Tracing side-chain changes in a minibinder against a gammaproteobacterial secreted protein

The starting design was a 79-residue minibinder that laid two helices and their connecting loop against a secreted protein from Gammaproteobacteria, or possibly one domain of it. All structures and binding outcomes described here were computed rather than measured.

Target sequence: MTAGGIPFTGNGARLSPGRALLCGLALLLCGGEALARQLPSDMLVGFVASAQYPVITLKKPKQSLLRSVLTLGLGKKTVSYSVAPSVRIRTAQNLFIVYGRMPQLKGSFVGLKSDNNGQVKQIWELTEKEALDYVRRPDARFPQ

Starting design: DKLLIIIIKYIETLKAIDELDNLFNQMYDFLKEVAARGEDEFSKEDKKEYRKLHQAIKDKIEEVENLIINLIITIIINA

Predicted structure:
């Protein structure tokens, strides 16, 4: 086995051989986990206009010209959702935060998943790539 | 005088809210434009633009919140 061939420790020169091996093994074990995290397929996605428990408010996408004319520009621009006390909130770094931290989501692109009672049970702060991937979906759901 | 000050702050707040709405619409339009190009990932320039728009939205949200607070305070002080 060419274990000495081009190890990443040869580029830095500051790691012990044992430490370099452990880092290499960790990277191999986590290699598949470097892929995009799995998102629920049935989320409602949108930009957060405001967020404070027990309410999260999303911005509606721009309405068609016809709808704007029919409402004389007075149509609601946001939709508010009730948030369950058991809500699980994941940041773009895939870290959990408590619902008292919901205001930090303001301006971010998020995905919501509701429980059987219609309360938001999961909130996912999406990365740039996740936002792009979801917007491409033909079945993407946005606030109405 | 007092009523005029309240009206001016109210109009200023409404203008900021409209600007925030425009920023959100710009971001939606940007995401749809990038998606329509069929690229699998954001380019370096697209990531920079996304982050610029995202920061502008966060800054405007803070501006709107401050304007609303100031308006409420102005109304309370002059009631």
């Amino acid at each position: 086995m060419t274990a000495g061939g081009i190890p990443f420790t040869g580029n830095g020169a500051r790691l012990s051989p044992g430490r370099a091996l452990l880092c290499g093994l960790a990277l191999l074990l986590c290699g598949g986990e470097a892929l995009a995290r799995q998102l629920p397929s049935d989320m409602l996605v949108g930009f957060v206009a405001s967020a404070q428990y027990p309410v999260i408010t999303l911005k509606k996408p721009k309405q068609s010209l016809l709808r704007s004319v029919l409402t004389l520009g007075l149509g609601k621009k946001t939709v508010s959702y009730s948030v369950a006390p058991s809500v699980r909130i994941r940041t773009a770094q895939n870290l959990f935060i408590v619902y008292g931290r919901m205001p930090q989501l303001k301006g971010s692109f998020v995905g919501l998943k509701s429980d059987n009672n219609g309360q938001v049970k999961q909130i996912w702060e999406l990365t740039e790539k996740e936002a792009l991937d979801y917007v491409r979906r033909p079945d993407a759901r946005f606030p109405q | 005088d007092k009523l005029l000050i309240i009206i001016i702050k109210y109009i200023e707040t409404l203008k900021a809210i409209d600007e925030l709405d425009n920023l959100f619409n710009q971001m939606y339009d940007f995401l749809k434009e990038v998606a329509a190009r069929g690229e699998d990932e954001f380019s370096k320039e697209d990531k920079k633009e996304y982050r610029k728009l995202h920061q502008a939205i966060k800054d405007k949200i803070e501006e709107v919140e401050n304007l609303i607070i100031n308006l409420i305070i102005t109304i309370i002080i002059n009631a």

The binder's first helix set Phe24, Met27, Tyr28 and Leu31 around the target's Phe47, while its Asp21 formed salt bridges with the target's Lys59 and Lys77. The loop lay along the target helix bearing Glu128, Leu132 and Arg136, and the second helix reached the target's Glu128, Gly107, Ser108 and Lys106. Each variant was built from, and compared with, the best design so far, called the parent sequence.

The first variant put phenylalanine in place of the binder's Tyr28 and lysine in place of its His54. Tyr28 had packed against the target's Phe47, Pro61 and Phe142 and hydrogen-bonded to the Lys59 backbone; His54 had hydrogen-bonded to the Gly107 backbone and Ser108. Predicted binding was reduced, with no reliable pose. Losing the tyrosine hydroxyl may have mattered, but the pair could not be separated.

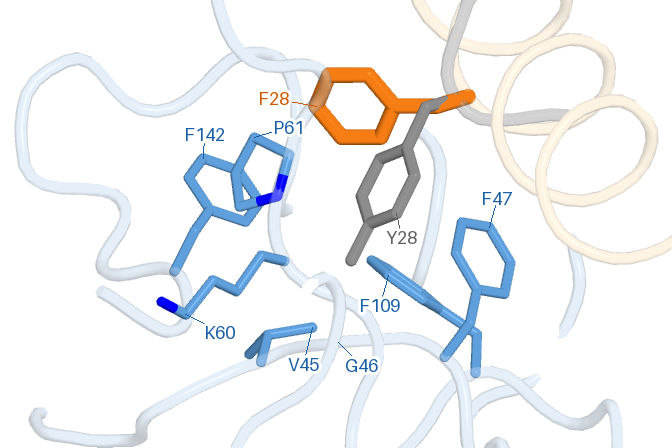
Phenylalanine in place of Tyr28 near the target's Phe47, Pro61 and Phe142, with the old side chain gray, the new one orange and target residues blue. Throughout, dashed lines are the polar contacts of just the one model drawn; the discussion ignores those that don't recur across predictions.

Next came lysine alone in place of Tyr28, the ring lying against the target's Phe47, Pro61 and Phe142. This variant was predicted to bind far worse and could not be placed with confidence. A flexible, charged chain was probably a poor occupant of that nonpolar site.

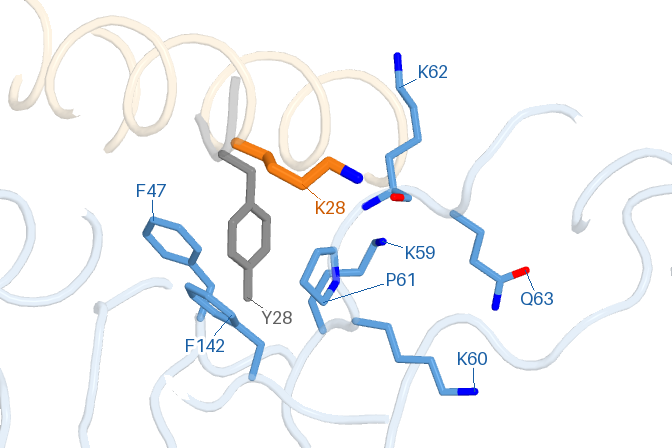
Lysine in place of Tyr28, laid onto the parent's pose near the target's Phe47, Pro61 and Phe142.

Methionine in place of Tyr28 was then paired with tyrosine in place of the binder's Ile61, which had rested against the target's Lys106. Predicted binding was greatly reduced, and the pose was uncertain. Methionine is nonpolar but lacks the ring and hydroxyl, although bulk at position 61 could also have been responsible.

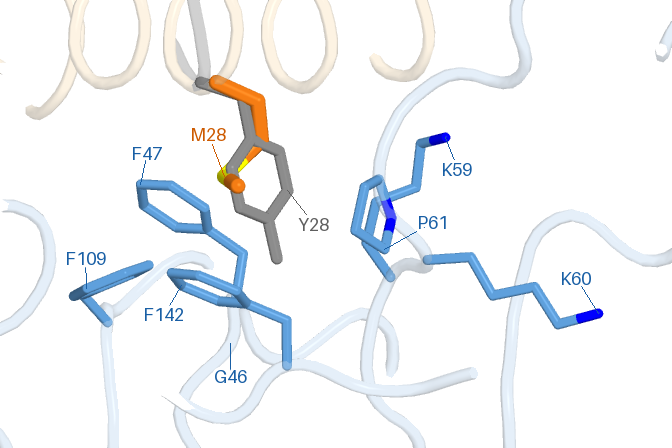
Methionine in place of Tyr28 near the target's Phe47, Pro61 and Phe142.

Another variant had phenylalanine in place of the binder's Tyr50, which had packed against the target's Glu128. The replacement was predicted to be deleterious, and no dependable pose emerged. Only a hydroxyl was removed, suggesting that a polar tip suited this spot beside a carboxylate.

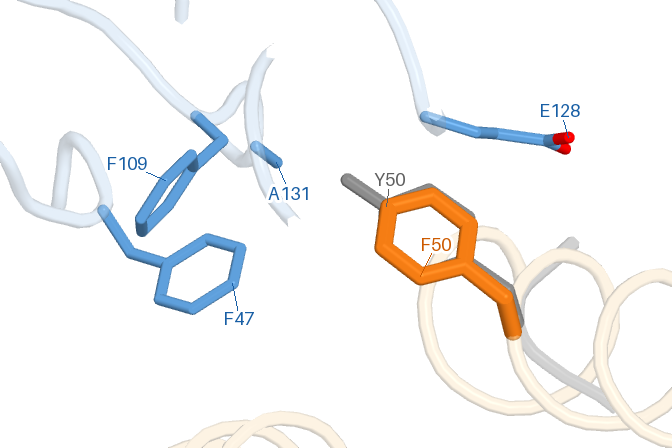
Phenylalanine in place of Tyr50 near the target's Glu128 and Ala131.

Tyrosine in place of the binder's Phe42 came with phenylalanine in place of its Glu65. Phe42 had leaned on the target's Glu128 and Leu132, and Glu65 had formed a salt bridge with Lys106. The variant was predicted to bind worse, without a trustworthy pose. Giving up the charge pair was a plausible cause, as was adding a hydroxyl near Leu132.

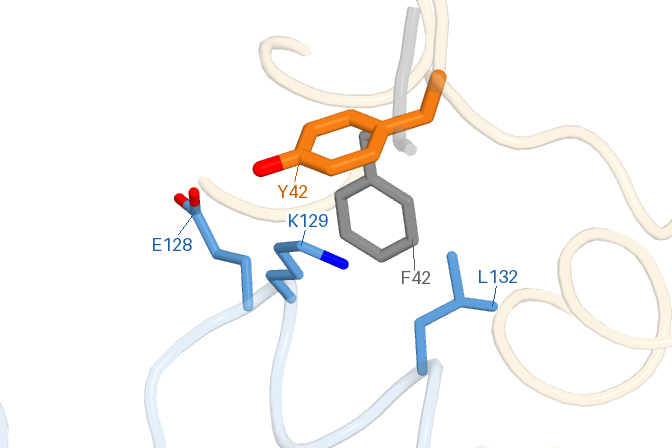
Tyrosine in place of Phe42, laid onto the parent's pose near the target's Glu128 and Leu132.

Isoleucine was tried in place of Ala56, a second-helix binder residue with no steady target contact. Predicted binding was improved, and this became the parent sequence. Ile56 stayed clear of the target too, but the binder's Tyr28 gained a hydrogen bond to the Phe47 backbone and packing against Lys59, and its Leu31 reached Phe109. Its His54 lost the bond to Ser108. The effect was presumably indirect, perhaps a shift in how the helices sat.

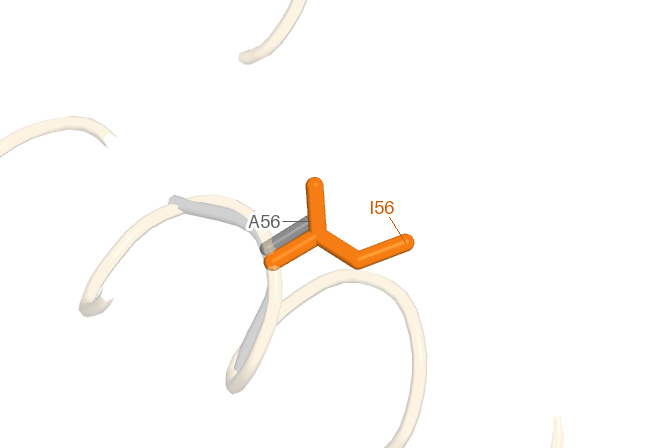
Isoleucine in place of Ala56, with no target residue close enough to be drawn.

Methionine in place of Tyr28 returned, now with asparagine in place of the binder's Ala35. Tyr28 had bonded to the backbone of the target's Phe47 and Lys59, and the Ala35 backbone to Arg136. The pair was predicted to be strongly deleterious and gave no convincing pose. This fitted a need for tyrosine at position 28, though Asn35 may have shared the blame.

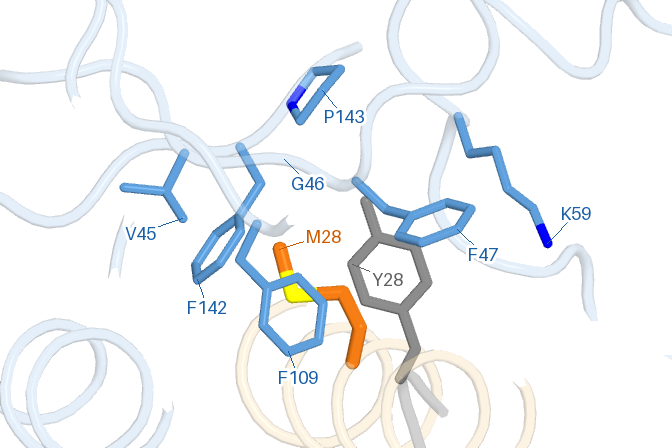
Methionine in place of Tyr28 near the target's Phe47, Lys59 and Phe142.

The following variant carried asparagine in place of the binder's Arg51, a salt-bridge partner of the target's Glu128. Predicted binding was essentially unchanged, and the parent sequence was kept. Asn51 only grazed Glu128, so the bridge apparently contributed little, as is common for charge pairs exposed to water.

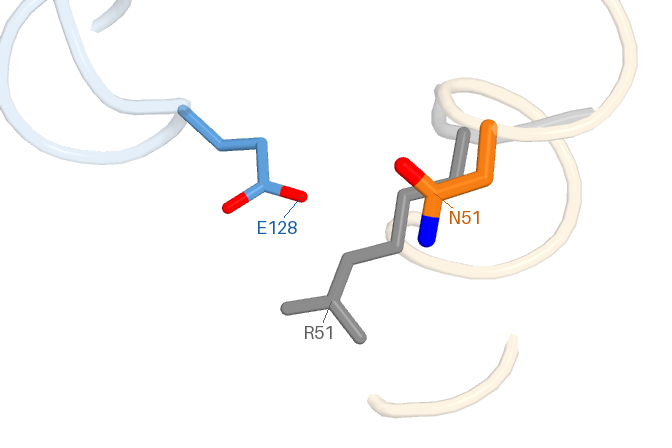
Asparagine in place of Arg51 near the target's Glu128.

Leucine was then put in place of both Val34 and Ala35 of the binder. Val34 had packed against the target's Leu132, and Ala35 had bonded through its backbone to Arg136. The variant was predicted to bind much worse, with its placement unresolved. The larger side chains may have crowded the target helix.

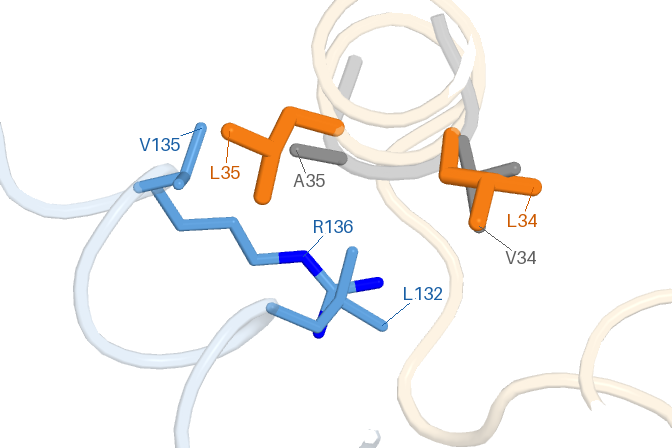
Leucines in place of Val34 and Ala35, laid onto the parent's pose near the target's Leu132, Val135 and Arg136.

Tryptophan in place of the binder's Phe24 was combined with serine in place of its Met27. Both old residues had touched the target's Phe47, and Phe24 also met Ala49 and Lys59. Predicted binding was reduced. The new residues kept those partners, while the binder's Leu31 lost Leu132 and its Lys58 gained Gly107. Serine may have covered Phe47 less well, or tryptophan may have nudged the helix.

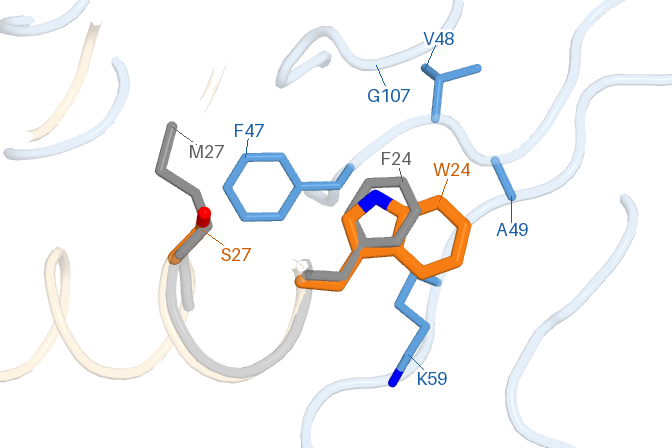
Tryptophan in place of Phe24 and serine in place of Met27 near the target's Phe47, Ala49 and Lys59.

A further variant placed glycine in place of the binder's Asn25, which had hydrogen-bonded to the target's Lys59, and phenylalanine in place of its Gly38, which had brushed Arg136. Predicted binding was sharply reduced, and no pose was credible. Glycine can destabilize a helix, and removing it from a loop can strain a turn, so either replacement could have been costly.

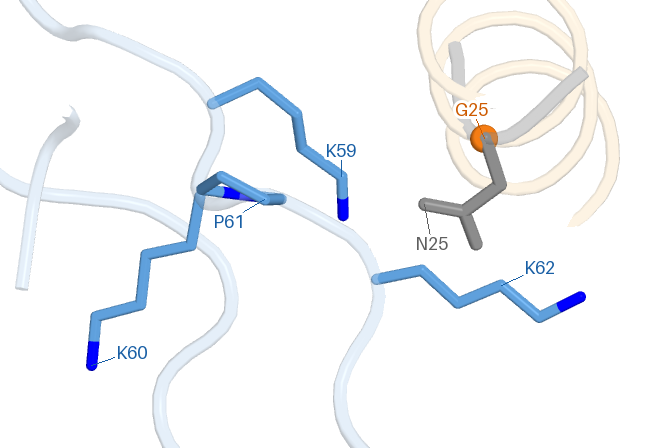
Glycine in place of Asn25 near the target's Lys59 and Lys62.

Alanine in place of the binder's Val34 came with arginine in place of its Lys47. Val34 had rested on the target's Leu132, whereas Lys47 had no lasting contact. The pair was predicted to be beneficial, and both entered the parent sequence. Ala34 lightly touched Leu132 and Arg136, and Arg47 just reached Glu128. A closer fit or charge attraction might have helped, but such faint contacts explained little.

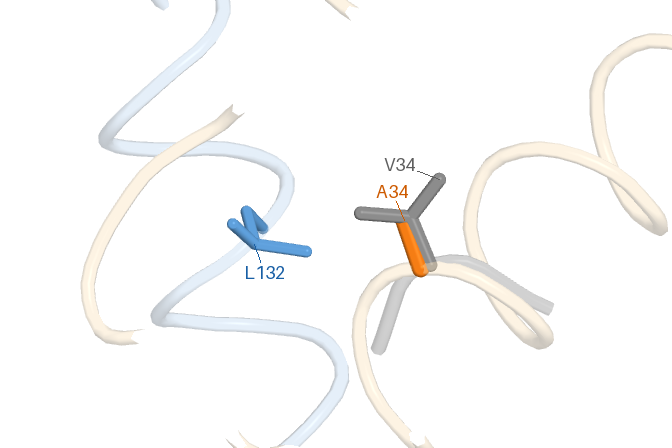
Alanine in place of Val34 near the target's Leu132.

Lysine in place of the binder's His54 was then tested alone. The histidine had packed against the target's Gly107 and bonded to its backbone. This variant was predicted to bind better and became the parent sequence. Lys54 lay against Ser108, and the binder's Lys58 gained a hydrogen bond to the Lys106 backbone, so flexibility may have let this helix settle. That cast suspicion on Phe28 in the first variant, although the parent sequence had since changed.

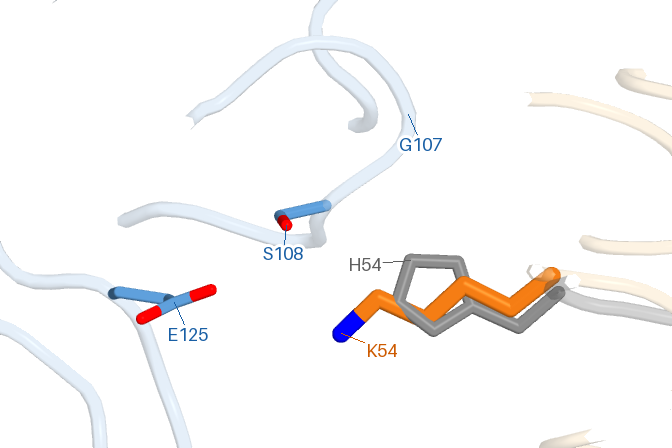
Lysine in place of His54 near the target's Gly107, Ser108 and Glu125.

In the binder's loop, tryptophan in place of Glu39 accompanied glutamate in place of Asp40. The Glu39 backbone had bonded to the target's Arg136, and Asp40 had skimmed Lys129, Asp133 and Arg136. Predicted binding was improved, and both were carried forward. Trp39 packed against Glu128, Lys129 and Leu132, the binder's Ala35 gained Leu132, and Glu40 made no steady contact. The broad ring covering the target helix was the likelier contributor, though it was never tested alone.

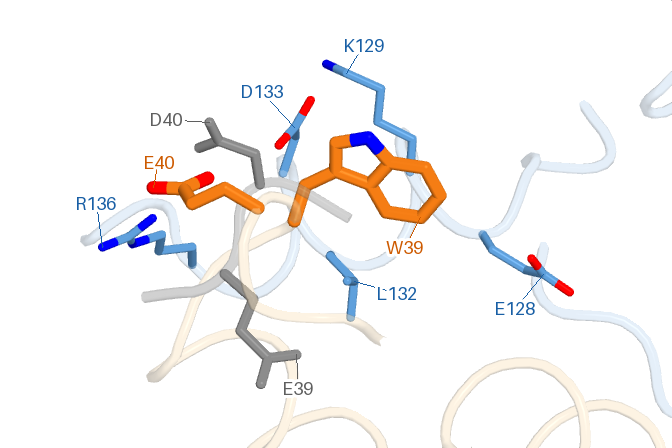
Tryptophan in place of Glu39 and glutamate in place of Asp40 near the target's Glu128, Lys129 and Leu132.

Leucine in place of the binder's Ile57 was paired with valine in place of its Ile61. These had, respectively, grazed the target's Gly107 and packed against Lys106. The variant was predicted to bind far worse. Yet Leu57 packed against Gly107, Val61 still met Lys106, and the binder's Ala35 and Lys58 gained hydrogen bonds to Arg136 and Ser108. The contacts did not account for the loss.

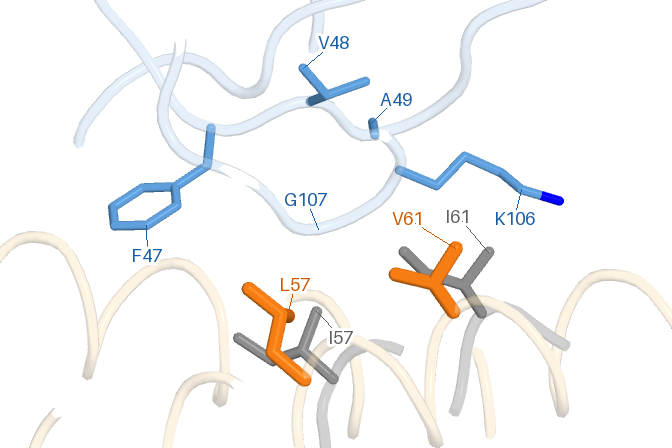
Leucine in place of Ile57 and valine in place of Ile61 near the target's Lys106 and Gly107.

Asparagine in place of the binder's Glu33 came with lysine in place of its Arg47. Glu33 had no steady target contact, while Arg47 had come to pack against the target's Glu128. Together they were predicted to be strongly deleterious. Neither new residue held a contact, and the binder's Ala35 lost Leu132. Arginine's reach may have mattered, but asparagine could also have weakened the first helix.

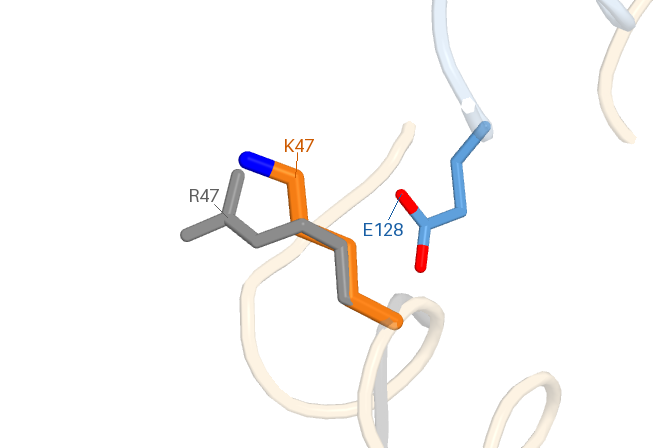
Lysine in place of Arg47 near the target's Glu128.

The best design overall carried Ala34, Trp39, Glu40, Arg47, Lys54 and Ile56. It was predicted to bind far better than the starting design, with a confidently modelled interface.

Final design: DKLLIIIIKYIETLKAIDELDNLFNQMYDFLKEAAARGWEEFSKEDRKEYRKLKQIIKDKIEEVENLIINLIITIIINA

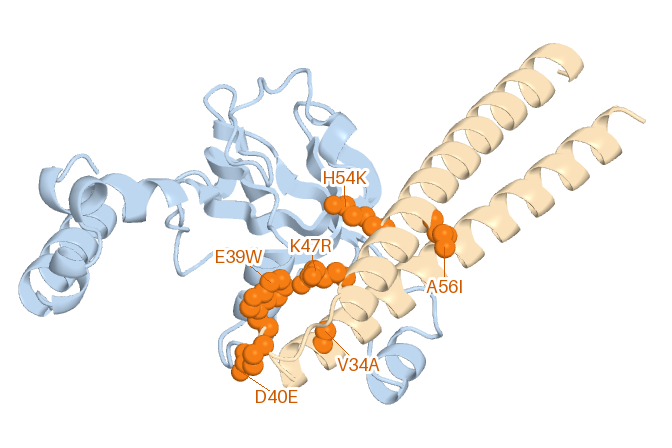
The final complex, with the target pale blue, the binder pale orange and side chains differing from the start as orange spheres.

For this target, the predictions favored a nonpolar cluster of binder Phe24, Met27, Tyr28 and Leu31 around the target's Phe47, with tyrosine at position 28 supplying both ring packing and backbone hydrogen bonds. Along the target helix from Glu128 to Arg136, they favored small residues at binder positions 34 and 35, aromatic rings at 39 and 42, arginine at 47 and a hydroxyl-bearing tyrosine at 50, while Arg51 appeared dispensable. Lysine at binder position 54 suited the target's Ser108, and isoleucine at 56 helped from outside the interface. The best design also kept Asp21 and Asn25 beside the target's Lys59, and Ile61 and Glu65 beside its Lys106.

The predictions argued against replacing binder Tyr28 or Tyr50, enlarging positions 34 and 35, or changing the isoleucines at 57 and 61 together. Preferences drawn from paired replacements remained less certain than those tested singly.